Side chain by side chain: a minibinder for a yeast sulfhydryl oxidase

The starting design was a 93-residue helical minibinder that rested mainly by its first and fourth helices against a sulfhydryl oxidase from Saccharomycetales.

Target: MATGKAPKLPSKKESSTVSNSSSSSQFIPSTNPSEPPSFYKKLDPPDVAQLGRSSWTLLHSIAATYPETPTTKQQQDMKSFLHLFAGVYPCWYCGEDFQKYIQKNEPLTKSQDDLGKWLCEAHNDVNVKLGKPKFDCNFWKRRWKDGWDEE

Starting binder: MKKEQKEQLEIFKKYYRKEAYEYLENEEDAKEFIAFMDELVEQVENGEFKTLKELKKYYKDFEDEYGYPIEFNDGETGLEGLDYLWVIFKSNN

Backbone model:
């Protein structure tokens, strides 16, 4: 066994009880898919967190398919896209953070490596604000493009 | 380990402790999960997993056996936090 012994279990496997019983409110209002979007603009709605995760996945995937040696037009288009994306992003507080970041940190679009690392650092700026660890951006390509090699 | 790697490891440890107390029903359950994660971090540090896939499977098997919610693991996949842990020790030049 990779560990000597597993820690004492809190209970037998339960399909629902733990997710119900978290003391931190479980973000319960945050997961109701039937709530109208306009009401979410006044609150920190649960849909915002899910939107953020999906949006990062999209952006990192775009970087993973960005040309390694892009043309001048491809570089200009990518910069324009990122600025427009930040401007229309539907999360009022998340959008403001990304807008502020991109104003201070112009997107690096001269290569796939530059863009991938730039997006990774932008993601880390958000992680720090959320109390999450930073991802080591030297590995961004393993995470989003190439996968993890087995030796 | 470099100073930055040690700092990120401590942030990672603080994060799963915070998540345990947010998602588990009582203090005893949270402490048991935290003990598992503390040991897992030591196993990764000691090189007990050959690949990230192996580490993720080990964690997944634990979740299935012990009934911890997968959502502890930072969102939709439940396993993205392990990517962060993995590269902390791979960054040690």
């Amino acid at each position: 066994m990779a560990t000597g012994k597993a820690p004492k279990l809190p209970s037998k496997k339960e399909s629902s009880t733990v997710s119900n019983s978290s003391s931190s409110s479980q973000f319960i209002p945050s997961t109701n898919p039937s709530e109208p979007p306009s009401f979410y603009k006044k609150l920190d709605p649960p849909d915002v967190a899910q939107l953020g995760r999906s949006s990062w996945t999209l952006l990192h995937s775009i970087a993973a398919t960005y040309p390694e040696t892009p043309t001048t037009k491809q570089q200009q288009d990518m910069k324009s896209f990122l600025h427009l994306f930040a401007g229309v992003y539907p999360c009022w507080y998340c959008g403001e953070d990304f807008q502020k970041y991109i104003q201070k940190n112009e997107p690096l679009t001269k290569s796939q490596d530059d863009l991938g690392k730039w997006l990774c650092e932008a993601h880390n700026d958000v992680n720090v604000k959320l109390g999450k660890p930073k991802f080591d951006c030297n590995f961004w390509k393993r995470r989003w493009k190439d996968g993890w090699d087995e030796e | 380990m470099k100073k930055e790697q040690k700092e990120q490891l401590e942030i990672f440890k603080k994060y799963y402790r915070k998540e345990a107390y947010e998602y588990l029903e009582n203090e005893e359950d949270a402490k048991e999960f935290i003990a598992f994660m503390d040991e897992l971090v030591e196993q990764v540090e000691n090189g007990e997993f050959k690949t990230l896939k192996e580490l993720k499977k080990y964690y997944k098997d634990f979740e299935d056996e012990y009934g911890y919610p997968i959502e502890f693991n930072d969102g939709e996949t439940g396993l993205e936090g392990l990517d962060y842990l993995w590269v902390i020790f791979k960054s040690n030049n």

Helix 1 lay along the target loop from Lys132 to Lys134. Helix 4 set Tyr84 against the same loop, Val87 among the target's Phe135, Phe139 and Trp148, and two acids beside its Arg143. Helices 2 and 3 touched the target's N-terminal stretch. Every structure and effect on binding described here is a computed estimate, plausible but never measured.

Each mutant was compared with the reference, the best design up to that point.

The mutant carrying L24F and E80A ranked far worse. Binder Leu24 had made no stable contact, while Glu80 had formed a salt bridge with target Arg143, which alanine cannot do. The mutant could not be placed reliably, however, so the cause stayed unclear.

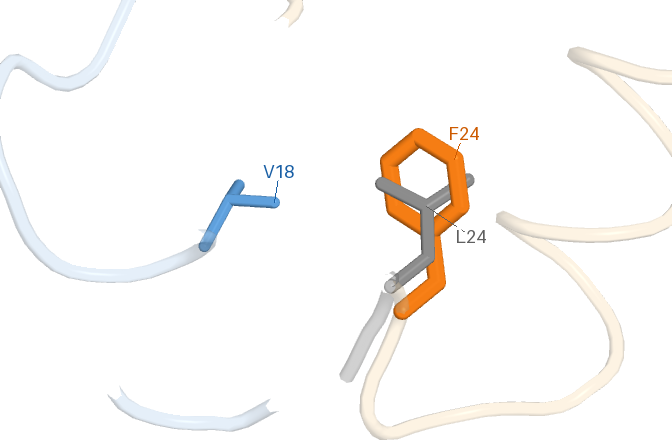
L24F overlaid on the earlier pose near target Val18, with the old side chain gray, the new one orange and the target blue. Only one of the repeated predictions is pictured each time, with dashes for its possible hydrogen bonds; the text counts only contacts that most of the models share.

Q8H with E76I was predicted to be very harmful. Binder Gln8 had hydrogen-bonded to the backbone of target Lys134, and Glu76 had grazed target Arg53. No dependable binding mode emerged. Histidine may have missed that bond, or isoleucine may have suited the basic surroundings poorly.

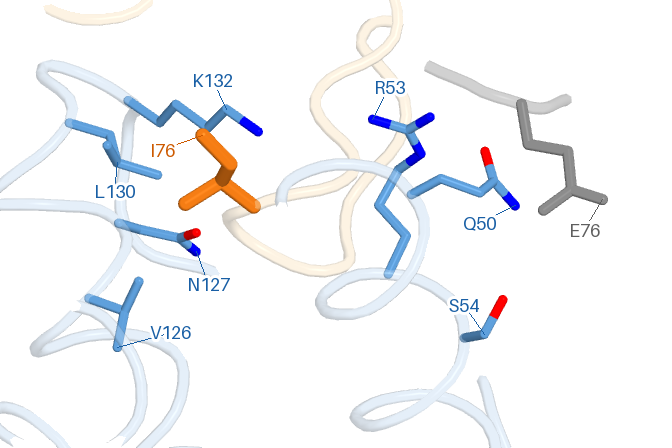
E76I overlaid on the earlier pose, with target residues including Arg53, Asn127 and Lys132.

Combining E25Y and Y84E gave a much worse ranking. Binder Tyr84 had hydrogen-bonded to target Asn127 and lain against Pro133, Lys134 and Phe135, a patch that glutamate only skimmed. The binder shifted, and its new Tyr25 met target Ser11. Losing the broad ring at position 84 probably outweighed the contacts gained.

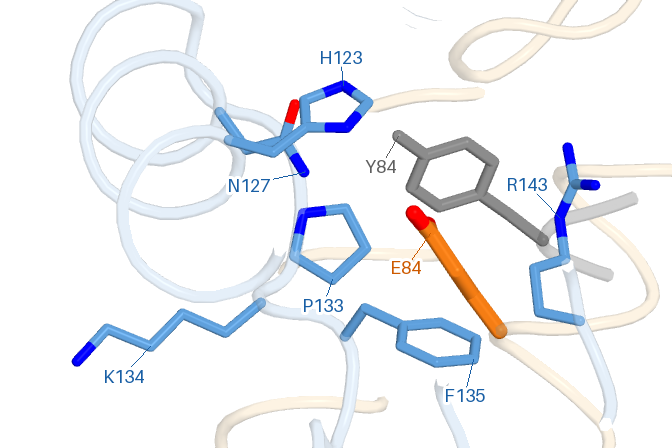
Y84E beside target Asn127, Pro133, Lys134 and Phe135.

E22K plus F36R also ranked far worse. Binder Glu22 had no regular partner, whereas Phe36 had rested on target Pro7. Trading that nonpolar contact for a charge may have hurt, as may adding positive charge against a lysine-rich surface, but the mutant's position was too uncertain to tell.

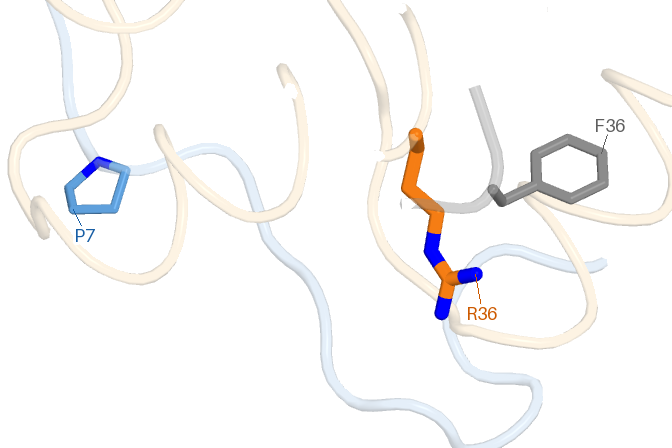
F36R next to target Pro7.

Y15R and E32M together were predicted to be strongly harmful. Binder Tyr15 had leaned on target Lys132, and Glu32 on target Leu9 and Pro10. The mutant found no convincing placement. An aromatic ring can cradle a lysine's hydrocarbon stem, while arginine might repel its charged tip.

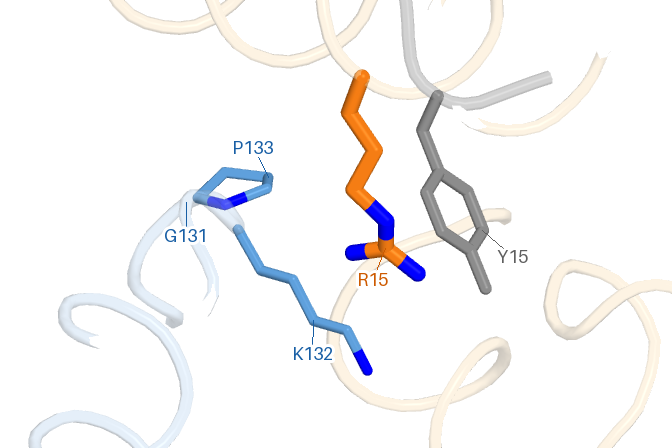
Y15R with target Gly131, Lys132 and Pro133.

With Q8Y and S91A, the design ranked far worse. Both original binder residues had made hydrogen bonds, Gln8 to the target's Lys134 backbone and Ser91 to its Asp136. Alanine has no hydroxyl and tyrosine has a different reach, so both bonds may have gone, though no trustworthy pose confirmed this.

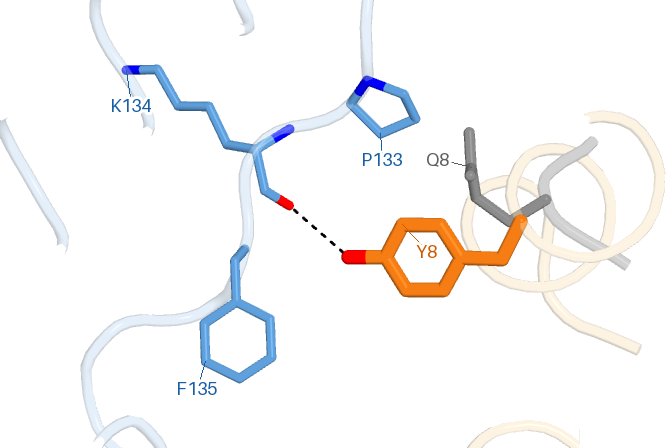
Q8Y against target Pro133, Lys134 and Phe135.

E65D with N73E ranked better. Binder position 65 stayed out of contact, and the previously unengaged position 73 now just brushed target Ala49. The binder moved and lost the bridge from its Glu80 to target Arg143, suggesting that this pairing was dispensable. The contacts did not explain the gain. This mutant became the reference, carrying both substitutions forward.

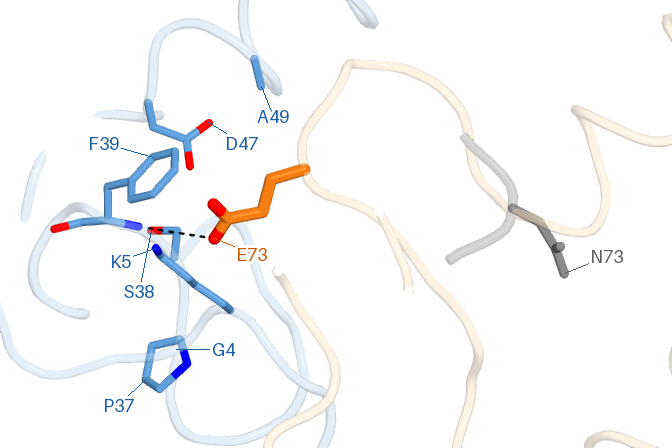
N73E with the old binder overlaid on the new pose, near target residues including Asp47 and Ala49.

Against that reference, E32G and G67A ranked far worse. Binder Glu32 no longer had a lasting contact, and glycine there only grazed target Pro7, while Ala67 lost Gly67's faint touch on target Ser11. The pose changed, breaking a salt bridge between binder Asp74 and target Lys132. Glycine may have loosened helix 2, or alanine strained the loop.

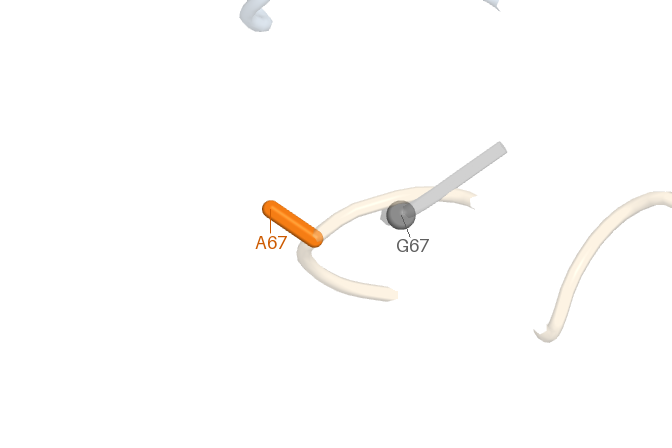
G67A with the old binder overlaid on the new pose and no target residue near enough to draw.

The pair Y15I and S91K was predicted to be very harmful. It removed the binder's ring on target Lys132 and its hydroxyl bonded to target Asp136, and left no credible pose. Both positions had now featured in two large setbacks, hinting that they mattered, although neither was changed alone.

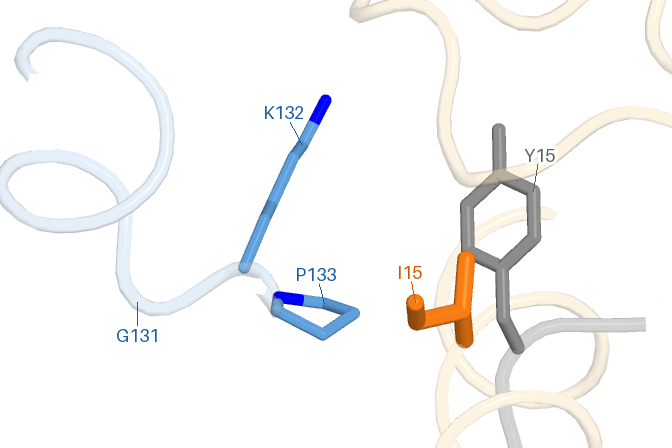
Y15I beside target Gly131, Lys132 and Pro133.

L24A and G81E were predicted to be helpful. Binder position 24 made no consistent contact before or after, but Glu81 formed a salt bridge with target Lys132 where glycine had offered nothing. As the binder resettled, its Gln8 met target Pro133, its Glu80 paired with target Arg53, and its Tyr84 pressed against target Asn127. The Glu81 bridge was a plausible contributor, though the substitutions were not separated. Both passed into the new reference.

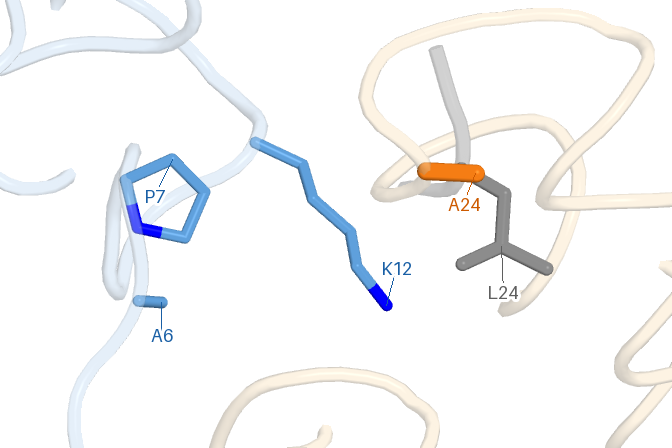
L24A with target Ala6, Pro7 and Lys12.

Y59F with P69E ranked about the same, so the reference stayed. Neither binder position engaged the target before or after, which may be why the pair appeared harmless despite a shift in pose.

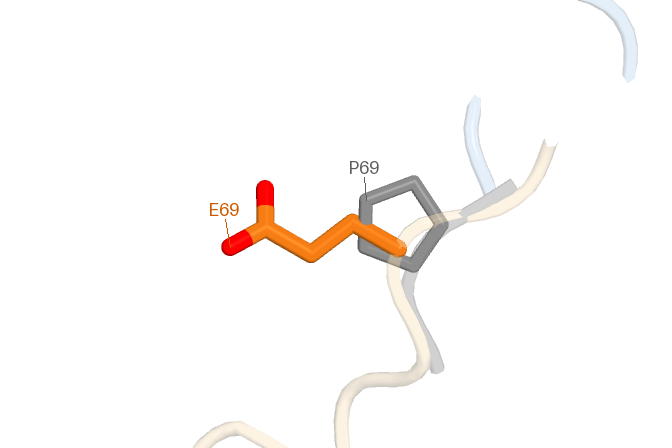
P69E with the old binder overlaid on the new pose and no target residue within drawing range.

Pairing Y59F with V87S instead ranked worse. Binder Val87 had nestled against target Phe135, Asp136, Phe139 and Trp148. Serine kept Phe135 and Trp148 and hydrogen-bonded to the Asp136 backbone, but lost Phe139. Since Y59F again made no contact and had seemed harmless before, the likelier cause was a small polar group in an aromatic patch.

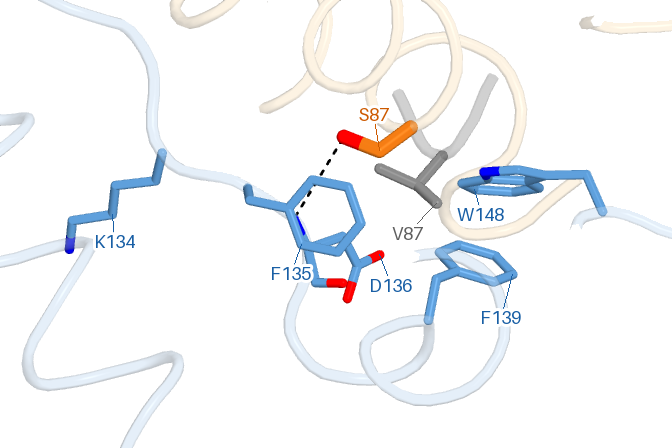
V87S among target Phe135, Asp136, Phe139 and Trp148.

L52Y plus D83I was predicted to be harmful. Binder Tyr52 sat on target Trp148, as leucine had. Ile83 kept aspartate's contacts with target Arg143 and Trp148 and added Phe135, but gave up the Arg143 salt bridge. In the altered pose, binder Asp74 and Glu76 also lost their bridges to target Lys132. Extra nonpolar contact apparently did not repay those charge pairs.

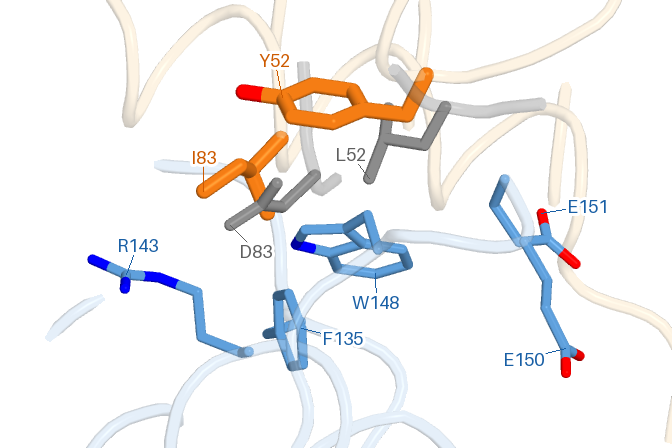
D83I and L52Y with target Phe135, Arg143, Trp148 and Glu150.

The E22A and D74E mutant ranked worse. Binder Ala22 lost a marginal contact with target Lys13. Asp74 had lain against target Lys132 and paired with its charge, whereas Glu74 merely brushed target Lys8. The binder shifted, and its Glu76 and Tyr84 lost bonds to Lys132 too. Side-chain length may therefore have mattered at position 74 as well as charge.

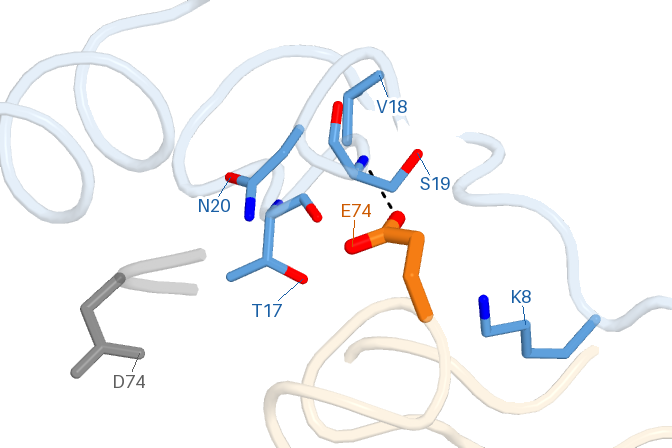
D74E with the old binder overlaid on the new pose, near target Lys8 and Thr17 through Asn20.

E25W together with Y84E ranked far worse. Binder Glu25 had by now acquired a salt bridge to target Lys8, which tryptophan exchanged for contact with Leu9. Binder Tyr84 had hydrogen-bonded to target Asn127 and Lys132 and covered the loop through Phe135; glutamate managed only Pro133 and a bridge to Arg143. Both Y84E mutants thus fared badly, pointing to the ring, although each also put an aromatic residue at position 25.

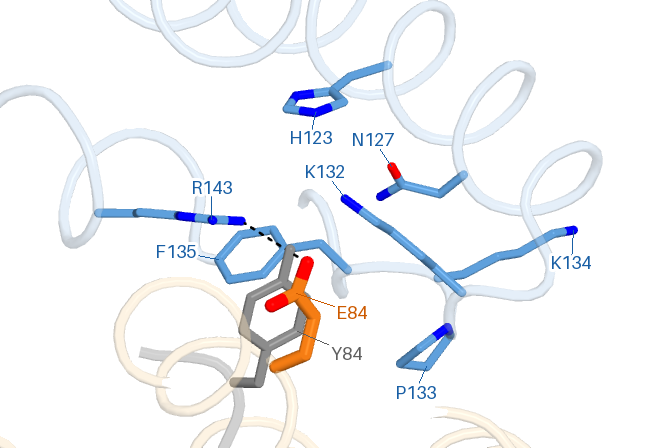
Y84E with target Asn127, Lys132 through Phe135, and Arg143.

E80R and K90I were predicted to be harmful. Binder Ile90 preserved lysine's contact with target Phe139, but Arg80 replaced a salt bridge to target Arg53 with a positive charge near target Arg143. Repulsion may have driven the accompanying shift, which separated binder Asp74 from target Lys132.

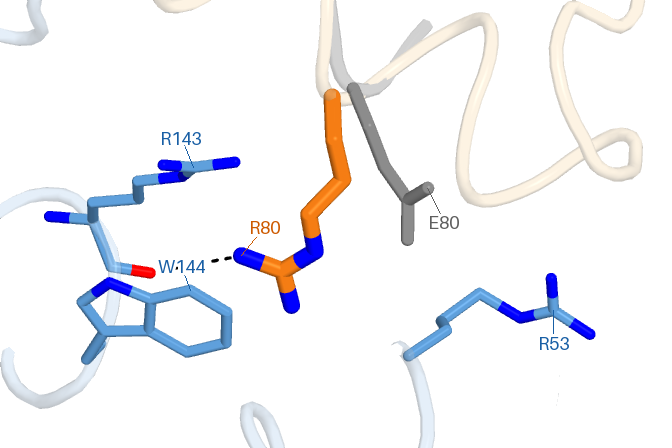
E80R near target Arg53, Arg143 and Trp144.

The best design overall carried L24A, E65D, N73E and G81E. It ranked far better than the start, and its interface was predicted with confidence.

Final binder: MKKEQKEQLEIFKKYYRKEAYEYAENEEDAKEFIAFMDELVEQVENGEFKTLKELKKYYKDFEDDYGYPIEFEDGETGLEELDYLWVIFKSNN

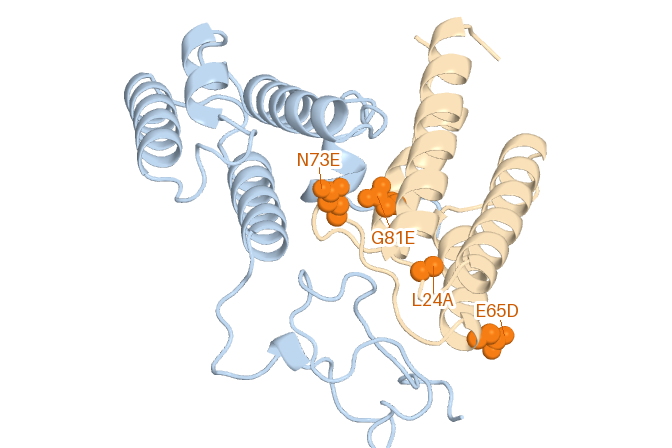
The whole final complex, with the target pale blue, the binder pale orange and side chains changed from the start as orange spheres.

The predictions favored a binder that covered the target's Lys132 to Phe135 loop and the aromatic patch beside it. On the binder, that meant a hydrogen-bonding aromatic at position 84 and a compact nonpolar residue at 87, with Leu52 and Trp86 against target Trp148. Binder Ile11, Phe12 and Tyr15 lined the loop, while Gln8 and Ser91 supplied hydrogen bonds.

Around this core, the predictions favored acids: binder Asp74, Glu76 and Glu81 for target Lys132, Asp83 for target Arg143, and Glu80 for target Arg53. Because substitutions came in pairs, these individual roles remain inferences. The changes to avoid appeared to be adding positive charge, replacing core side chains with smaller polar ones, and anything that drew the binder's acids away from target Lys132.